# Shaping a minibinder against an SMP-30/Gluconolactonase/LRE-like protein

The surface this binder covers combines an exposed strand edge, hydrophobic loop residues and a group of acidic side chains. It belongs to an SMP-30/Gluconolactonase/LRE-like region domain-containing protein from flowering plants (Mesangiospermae). The 65-residue minibinder lays its first helix across this surface and pairs a short strand with the edge. All structures and outcomes here are computed, with a predicted interface's score standing in for an experiment.

Target sequence: MHNPRESSFADDVASDDDGNAYVTDILGNRIWKVSPDGEPLSVIKNATFRQRPGTMDNLIGLNGIVYHPNGYLLVVHTSGGDLFKVDPKTGAVSVVRVRGTLKSGDGLELISPTKLAVAGMPSRLVESSDDWETASVTGRYVGPVHRIGSSATVKDGDVYVNHIVGFGLGKKKTHVLAKAVFAPL

Starting binder: VVRHLDPTFEALALRGLFKALAFLASIRSGPGRPFTAEELREIARAAREEYASSDFEVWDNGDDR

In silico complex, binder last:
């Protein structure tokens, strides 16, 4: 349903069943919680978001975020390649043990309760069968050249990834919304 | 260039633009400082403006481009 306020925030955020929005702060390693009316409610902070000590592993922090139907958030840390499971009510954070790497992971989209698309370089398919205690990277999709996979969505059962180019230069830009065909790993 | 982006693709495009603009804003404001609510709203508005000034193509794999 198209709510002008929710549409404006939902384009960039995860939403829970009550319509609250959750927005990641990429460099501050925190998550903003915002009401359906756009009012700031709280900020989720947790030392676990910066659990890798290296400088290179913390250049770009929390990025893509989705709300799982079982009531938690899944959030990727781009530079570290970590996937976090977050209780939005308490702020509790655990690390999903992922086989494979999620470094460069950007936008997230749940294909189903057990399948997650991760936009990036490359984009990845990630699967969990234990309520996201553990997961595996099971597919890869490189996408159009000279562009960066930034966000993902599901349309008619297919995953589409937005591939952006030339951002911030003020020139005419042609971005590509391409169907991801994941090669099995 | 696709002239009829449906709402799902429009949301996808805006989400990608918001994320890129938020990254650029964090560089200008100094890394490590949390965004205020006003800053988040301004980034969302800038993403809609950038969407209006950008072209998007849809590639459906296996279709000619």
């Amino acid at each position: 349903m198209h709510n002008p306020r929710e549409s404006s925030f939902a384009d960039d955020v995860a939403s829970d069943d009550d319509g609250n929005a959750y927005v990641t702060d990429i460099l501050g390693n925190r998550i903003w919680k915002v009401s359906p009316d756009g009012e700031p409610l709280s900020v989720i902070k947790n030392a676990t978001f910066r659990q890798r000590p290296g400088t290179m592993d913390n250049l770009i922090g929390l990025n893509g975020i989705v709300y799982h139907p079982n009531g938690y958030l899944l959030v990727v840390h781009t530079s570290g390649g970590d996937l976090f499971k977050v209780d939005p009510k308490t702020g509790a954070v655990s690390v999903v043990r992922v086989r494979g790497t999620l470094k460069s992971g950007d936008g997230l989209e749940l294909i189903s309760p057990t399948k997650l698309a991760v936009a990036g370089m490359p984009s990845r398919l990630v699967e969990s069968s234990d309520d996201w205690e553990t997961a595996s990277v099971t597919g890869r999709y490189v996408g159009p050249v000279h562009r960066i996979g930034s966000s993902a969505t599901v349309k008619d059962g297919d995953v589409y990834v937005n591939h952006i180019v030339g951002f911030g230069l003020g020139k005419k830009k042609t971005h590509v919304l391409a169907k991801a065909v994941f090669a099995p790993l | 260039v696709v002239r009829h982006l449906d709402p799902t693709f429009e949301a996808l495009a805006l989400r990608g633009l918001f994320k890129a603009l938020a990254f650029l804003a964090s560089i200008r404001s100094g890394p490590g400082r949390p965004f205020t609510a006003e800053e988040l709203r301004e980034i969302a508005r800038a993403a809609r403006e950038e969407y209006a000034s950008s072209d998007f193509e849809v590639w459906d794999n296996g279709d000619d481009r």

Each trial makes substitutions in the parent, the best binder so far, and is compared with it.

## 1. What does R15K do in the first helix?

R15K is predicted to be harmless but brings no gain, so the parent stays. Lysine keeps arginine's salt bridge to target E109 and its packing on target D12 and S151. It gives up contact with target D11 and a hydrogen bond to the backbone of target L108, suggesting that these are dispensable while the charge pair holds.

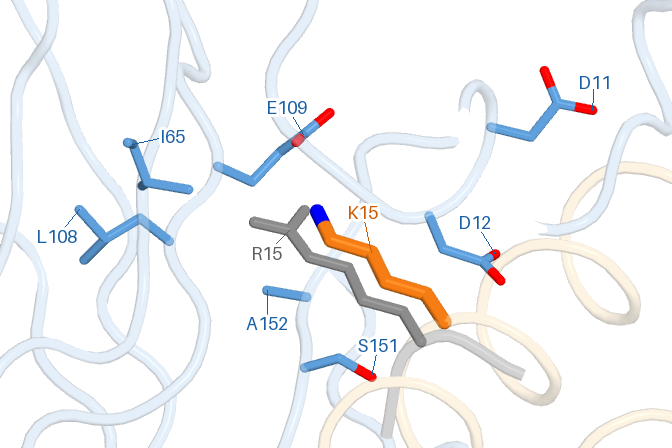
R15K near target D12, E109 and S151, with the old side chain gray, the new one orange and target residues blue. The close-ups each come from a single predicted structure, whose polar contacts are dashed; the text follows the consensus of the predictions, so the two can differ.

## 2. How does the smaller side chain of L21A fare?

L21A is a large predicted gain and becomes the parent. Leucine only grazes target F167, whereas alanine packs against it. The short side chain probably lets the first helix settle closer to this aromatic ring.

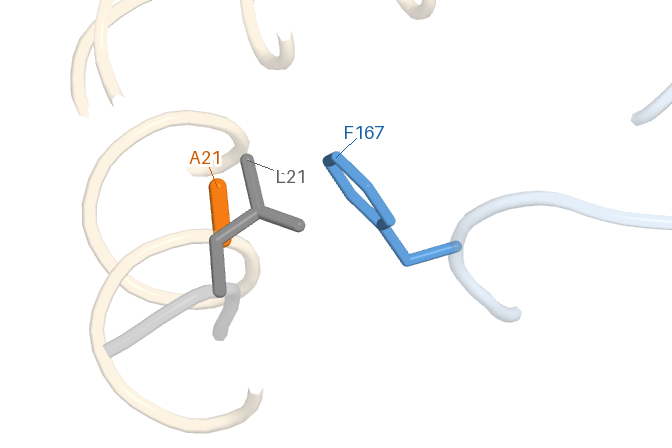
L21A beside target F167.

## 3. Does the added charge of A52E matter?

A52E ranks about level with the parent and is not kept. Neither alanine nor glutamate makes a lasting target contact from this position in the second helix, which likely explains the indifference.

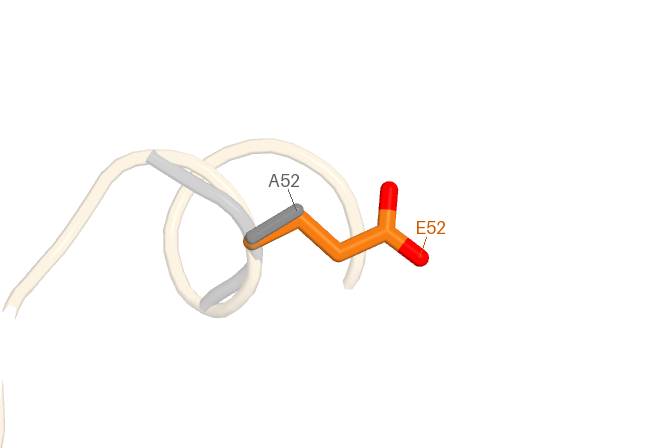
A52E, with no target residue near enough to draw.

## 4. What follows from A21T?

A21T is inferior by the score, so alanine stays. Packing on target F167 fades to a light touch, and binder E50 loses its hydrogen bond to the backbone of target G168. Threonine, like leucine, seems too bulky for a close fit here.

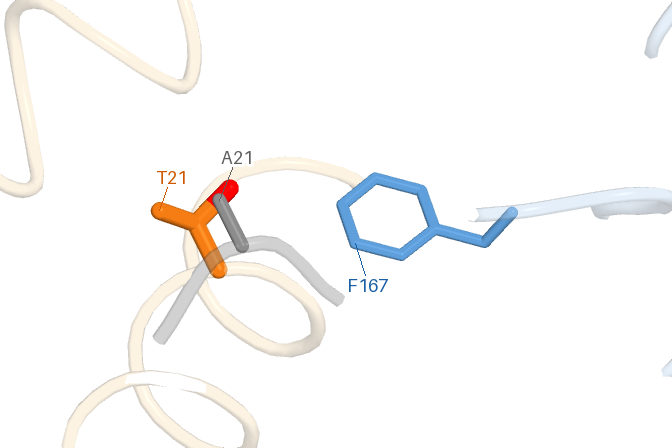
A21T next to target F167.

## 5. How does S54L affect the loop before the strand?

S54L is a large predicted loss and is dropped. Serine hydrogen-bonds to target H175, while leucine can only pack against it. The binder's first helix also loses hydrogen bonds to target S151 and N162, so the small polar serine may help seat more than its own loop.

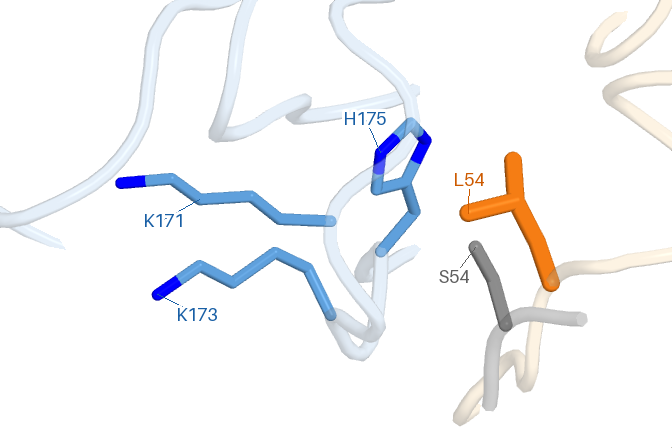
S54L among target K171, K173 and H175.

## 6. What happens when R15Y joins S54Q?

The pair ranks lower and is set aside. Tyrosine packs on target D12 and S151 but forfeits the salt bridge to target E109. Glutamine hydrogen-bonds to the backbone of target K173 in place of serine's bond to target H175. Either lost polar contact could be responsible.

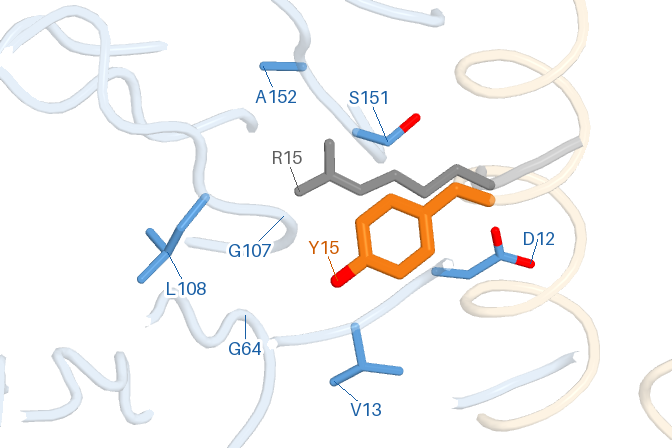
R15Y with target D12, L108, S151 and A152.

## 7. What is the effect of I27V with W59R?

Together they leave the score about unchanged, and neither is carried forward. Valine, like isoleucine, only brushes target L27. In the binder's strand, arginine retains the backbone hydrogen bonds to target L177 and K179 but lacks tryptophan's packing on target P144. The paired result cannot show what either substitution does alone.

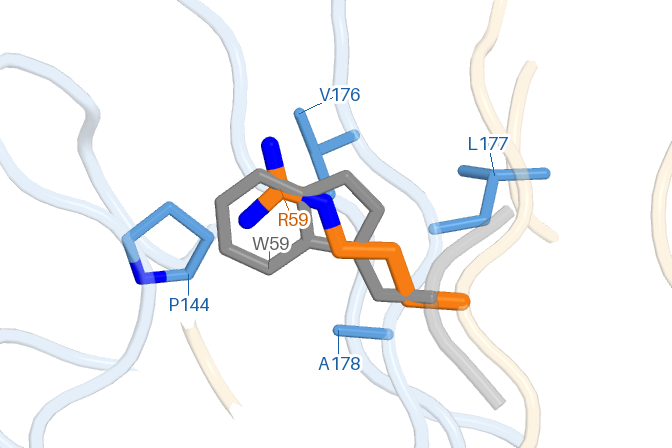
W59R facing target P144, V176, L177 and A178.

## 8. Where do F9L and D60P leave the design?

The combination is far superior by the score and becomes the parent. Leucine keeps phenylalanine's packing on target K155 and Y160 but leaves target L177, which binder A13 now touches. Proline gives up aspartate's hydrogen bond to target Y160, while binder G62 gains a backbone hydrogen bond to target Y141. A smaller helix residue may fit more snugly, and proline may steady the tail, but their contributions cannot be separated.

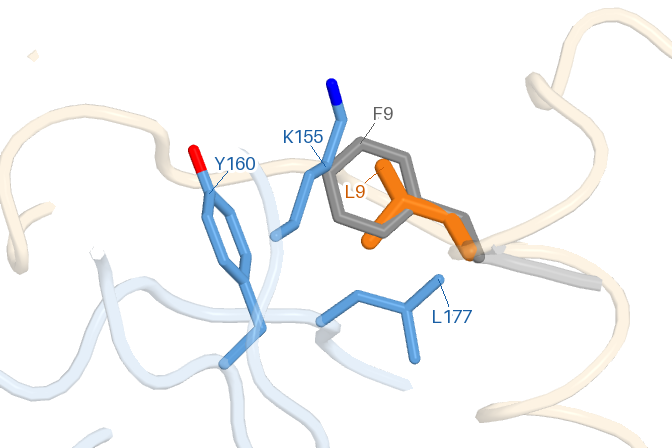
F9L against target K155, Y160 and L177.

## 9. How do L12I and A46E compare with the parent?

These substitutions are predicted to be harmful together and are not kept. Isoleucine loses leucine's packing on target S151 and A152, and binder A13 and G16 lose their backbone hydrogen bonds to the target. Binder position 46 hardly reaches target F167 either way. Isoleucine's branch near the backbone may displace the helix, though it is not tested alone.

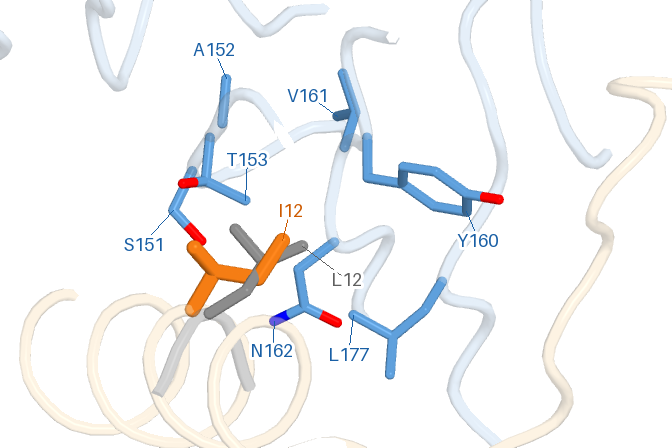
L12I amid target S151, A152, T153, Y160 and N162.

## 10. What comes of pairing R33D with W59R?

This variant ranks far lower, and the parent stands. Binder position 33 stays at the fringe, lightly touching target W32 and now target R30. Arginine at binder position 59 again misses target P144, and the bond from binder G62 to target Y141 disappears, as does packing between binder F23 and target I60. These changes do not clearly explain the size of the drop.

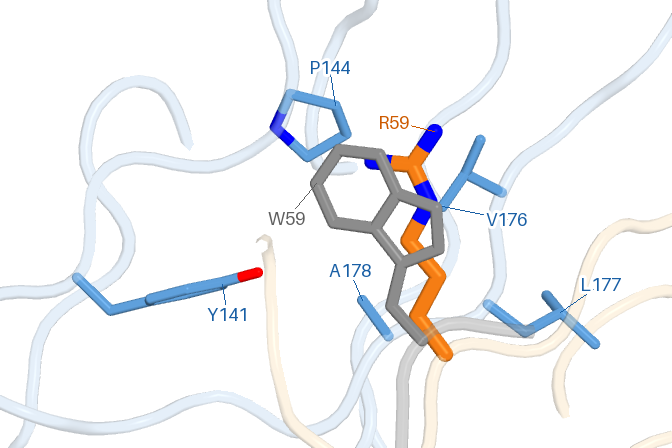
W59R near target Y141, P144 and V176.

## 11. Do T8D and A13M shift the ranking?

The pair is predicted to be neutral, so the parent is retained. Aspartate packs on target K155 as threonine does. Methionine adds packing on target N162, I164 and H175, but the helix loses backbone hydrogen bonds to target S151 and N162. The gains and losses may cancel.

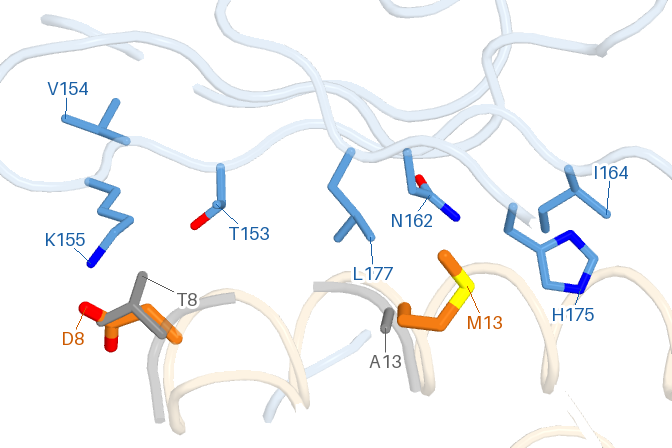
A13M and T8D with target K155, N162, I164, H175 and L177.

## 12. What about F18Q alongside W59R?

The result is a predicted loss, and both are discarded. Binder F18 packs on target F9, and glutamine trades this aromatic contact for packing and a hydrogen bond at target S8. Contacts with target P144 and Y141 vanish too, so the loss cannot be assigned to F18Q.

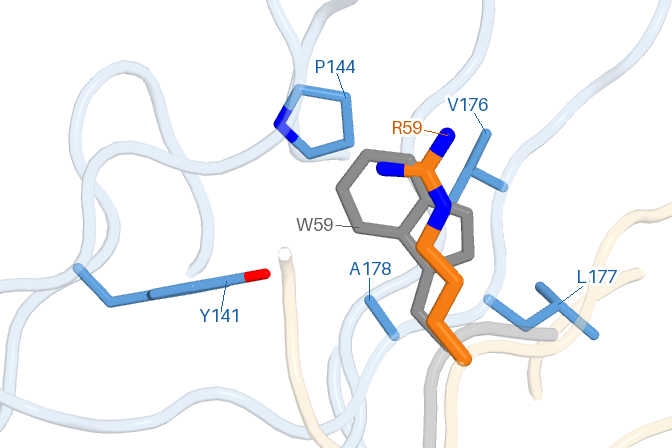
W59R beside target Y141, P144 and A178.

## 13. What does W59R do alone?

W59R is inferior by the score, so tryptophan remains. Strand pairing survives, but packing on target P144 goes, along with the contacts from binder E57 to target T174 and binder G62 to target Y141. The broad ring probably helps position the strand and tail. Trial 7 may differ because its parent has no bond to target Y141 to lose, or because I27V compensates.

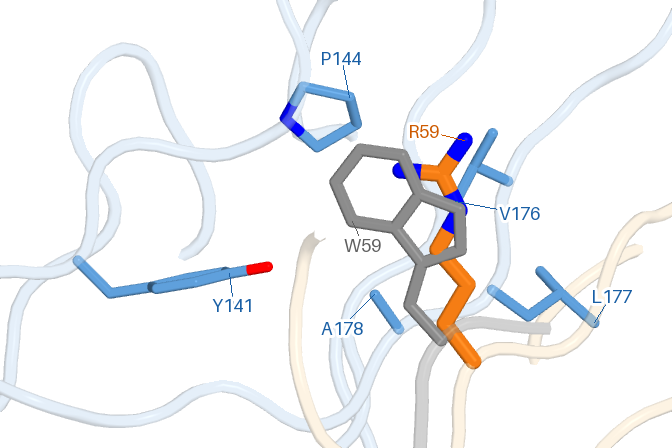
W59R opposite target Y141, P144, V176 and A178.

## 14. How does the first helix respond to L9D?

L9D ranks lower and is not adopted. Aspartate forms a salt bridge with target K155 and touches target L177, but loses leucine's packing on target K155 and Y160. The charge pair apparently cannot repay the cost of putting a carboxylate against a largely nonpolar patch.

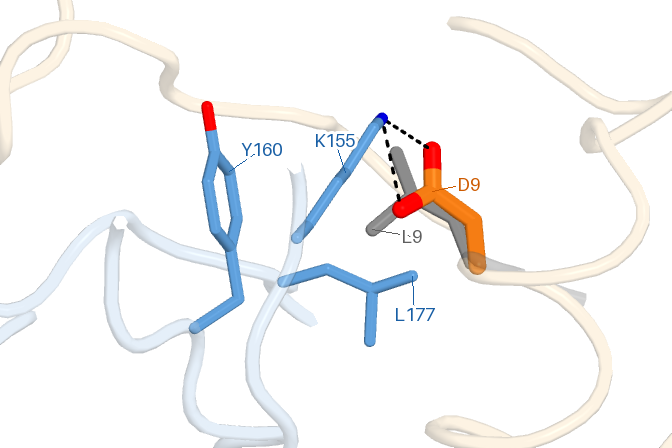
L9D near target K155, Y160 and L177.

## 15. What happens with W59D and P60W?

Moving tryptophan along by one position in this way is predicted to be harmful, and the parent stays. Aspartate preserves strand pairing but loses packing on target P144 and V176. The new tryptophan lies on a different patch, target K155 and Y160, which seemingly does not compensate. Removing proline may also contribute.

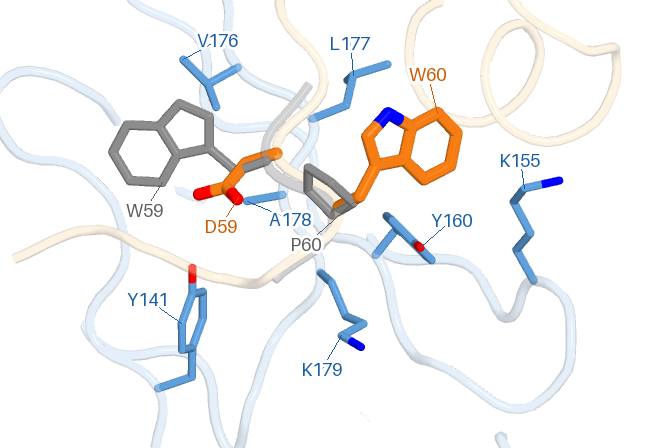
W59D and P60W with target K155, Y160, V176 and A178.

## What does this target want from a binder?

The best design is that of trial 8. It carries F9L, L21A and D60P, ranks far higher than the start, and has a confidently predicted interface.

Final binder: VVRHLDPTLEALALRGLFKAAAFLASIRSGPGRPFTAEELREIARAAREEYASSDFEVWPNGDDR

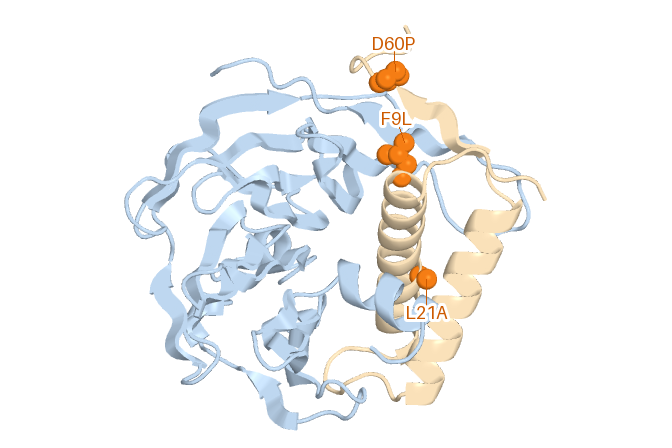
The final complex, with the target pale blue, the binder pale orange and side chains that differ from the start as orange spheres.

The predictions favor a closely seated helix, with leucine at binder position 12 against target S151 and A152, and a small alanine at binder position 21 against target F167. Binder position 15 suits arginine or lysine opposite target E109, and binder position 9 prefers leucine to aspartate.

Along the edge, they favor backbone pairing through binder positions 55, 57 and 59, with binder S54 hydrogen-bonding to target H175 and binder W59 covering target P144 and V176. Binder P60 is supported only in combination with F9L.

In the binder, the predictions argue against bulk at 21, leucine at 54, an acid at 9 and arginine at 59. Added contacts offer little predicted benefit when the helix loses its backbone hydrogen bonds to the target in exchange.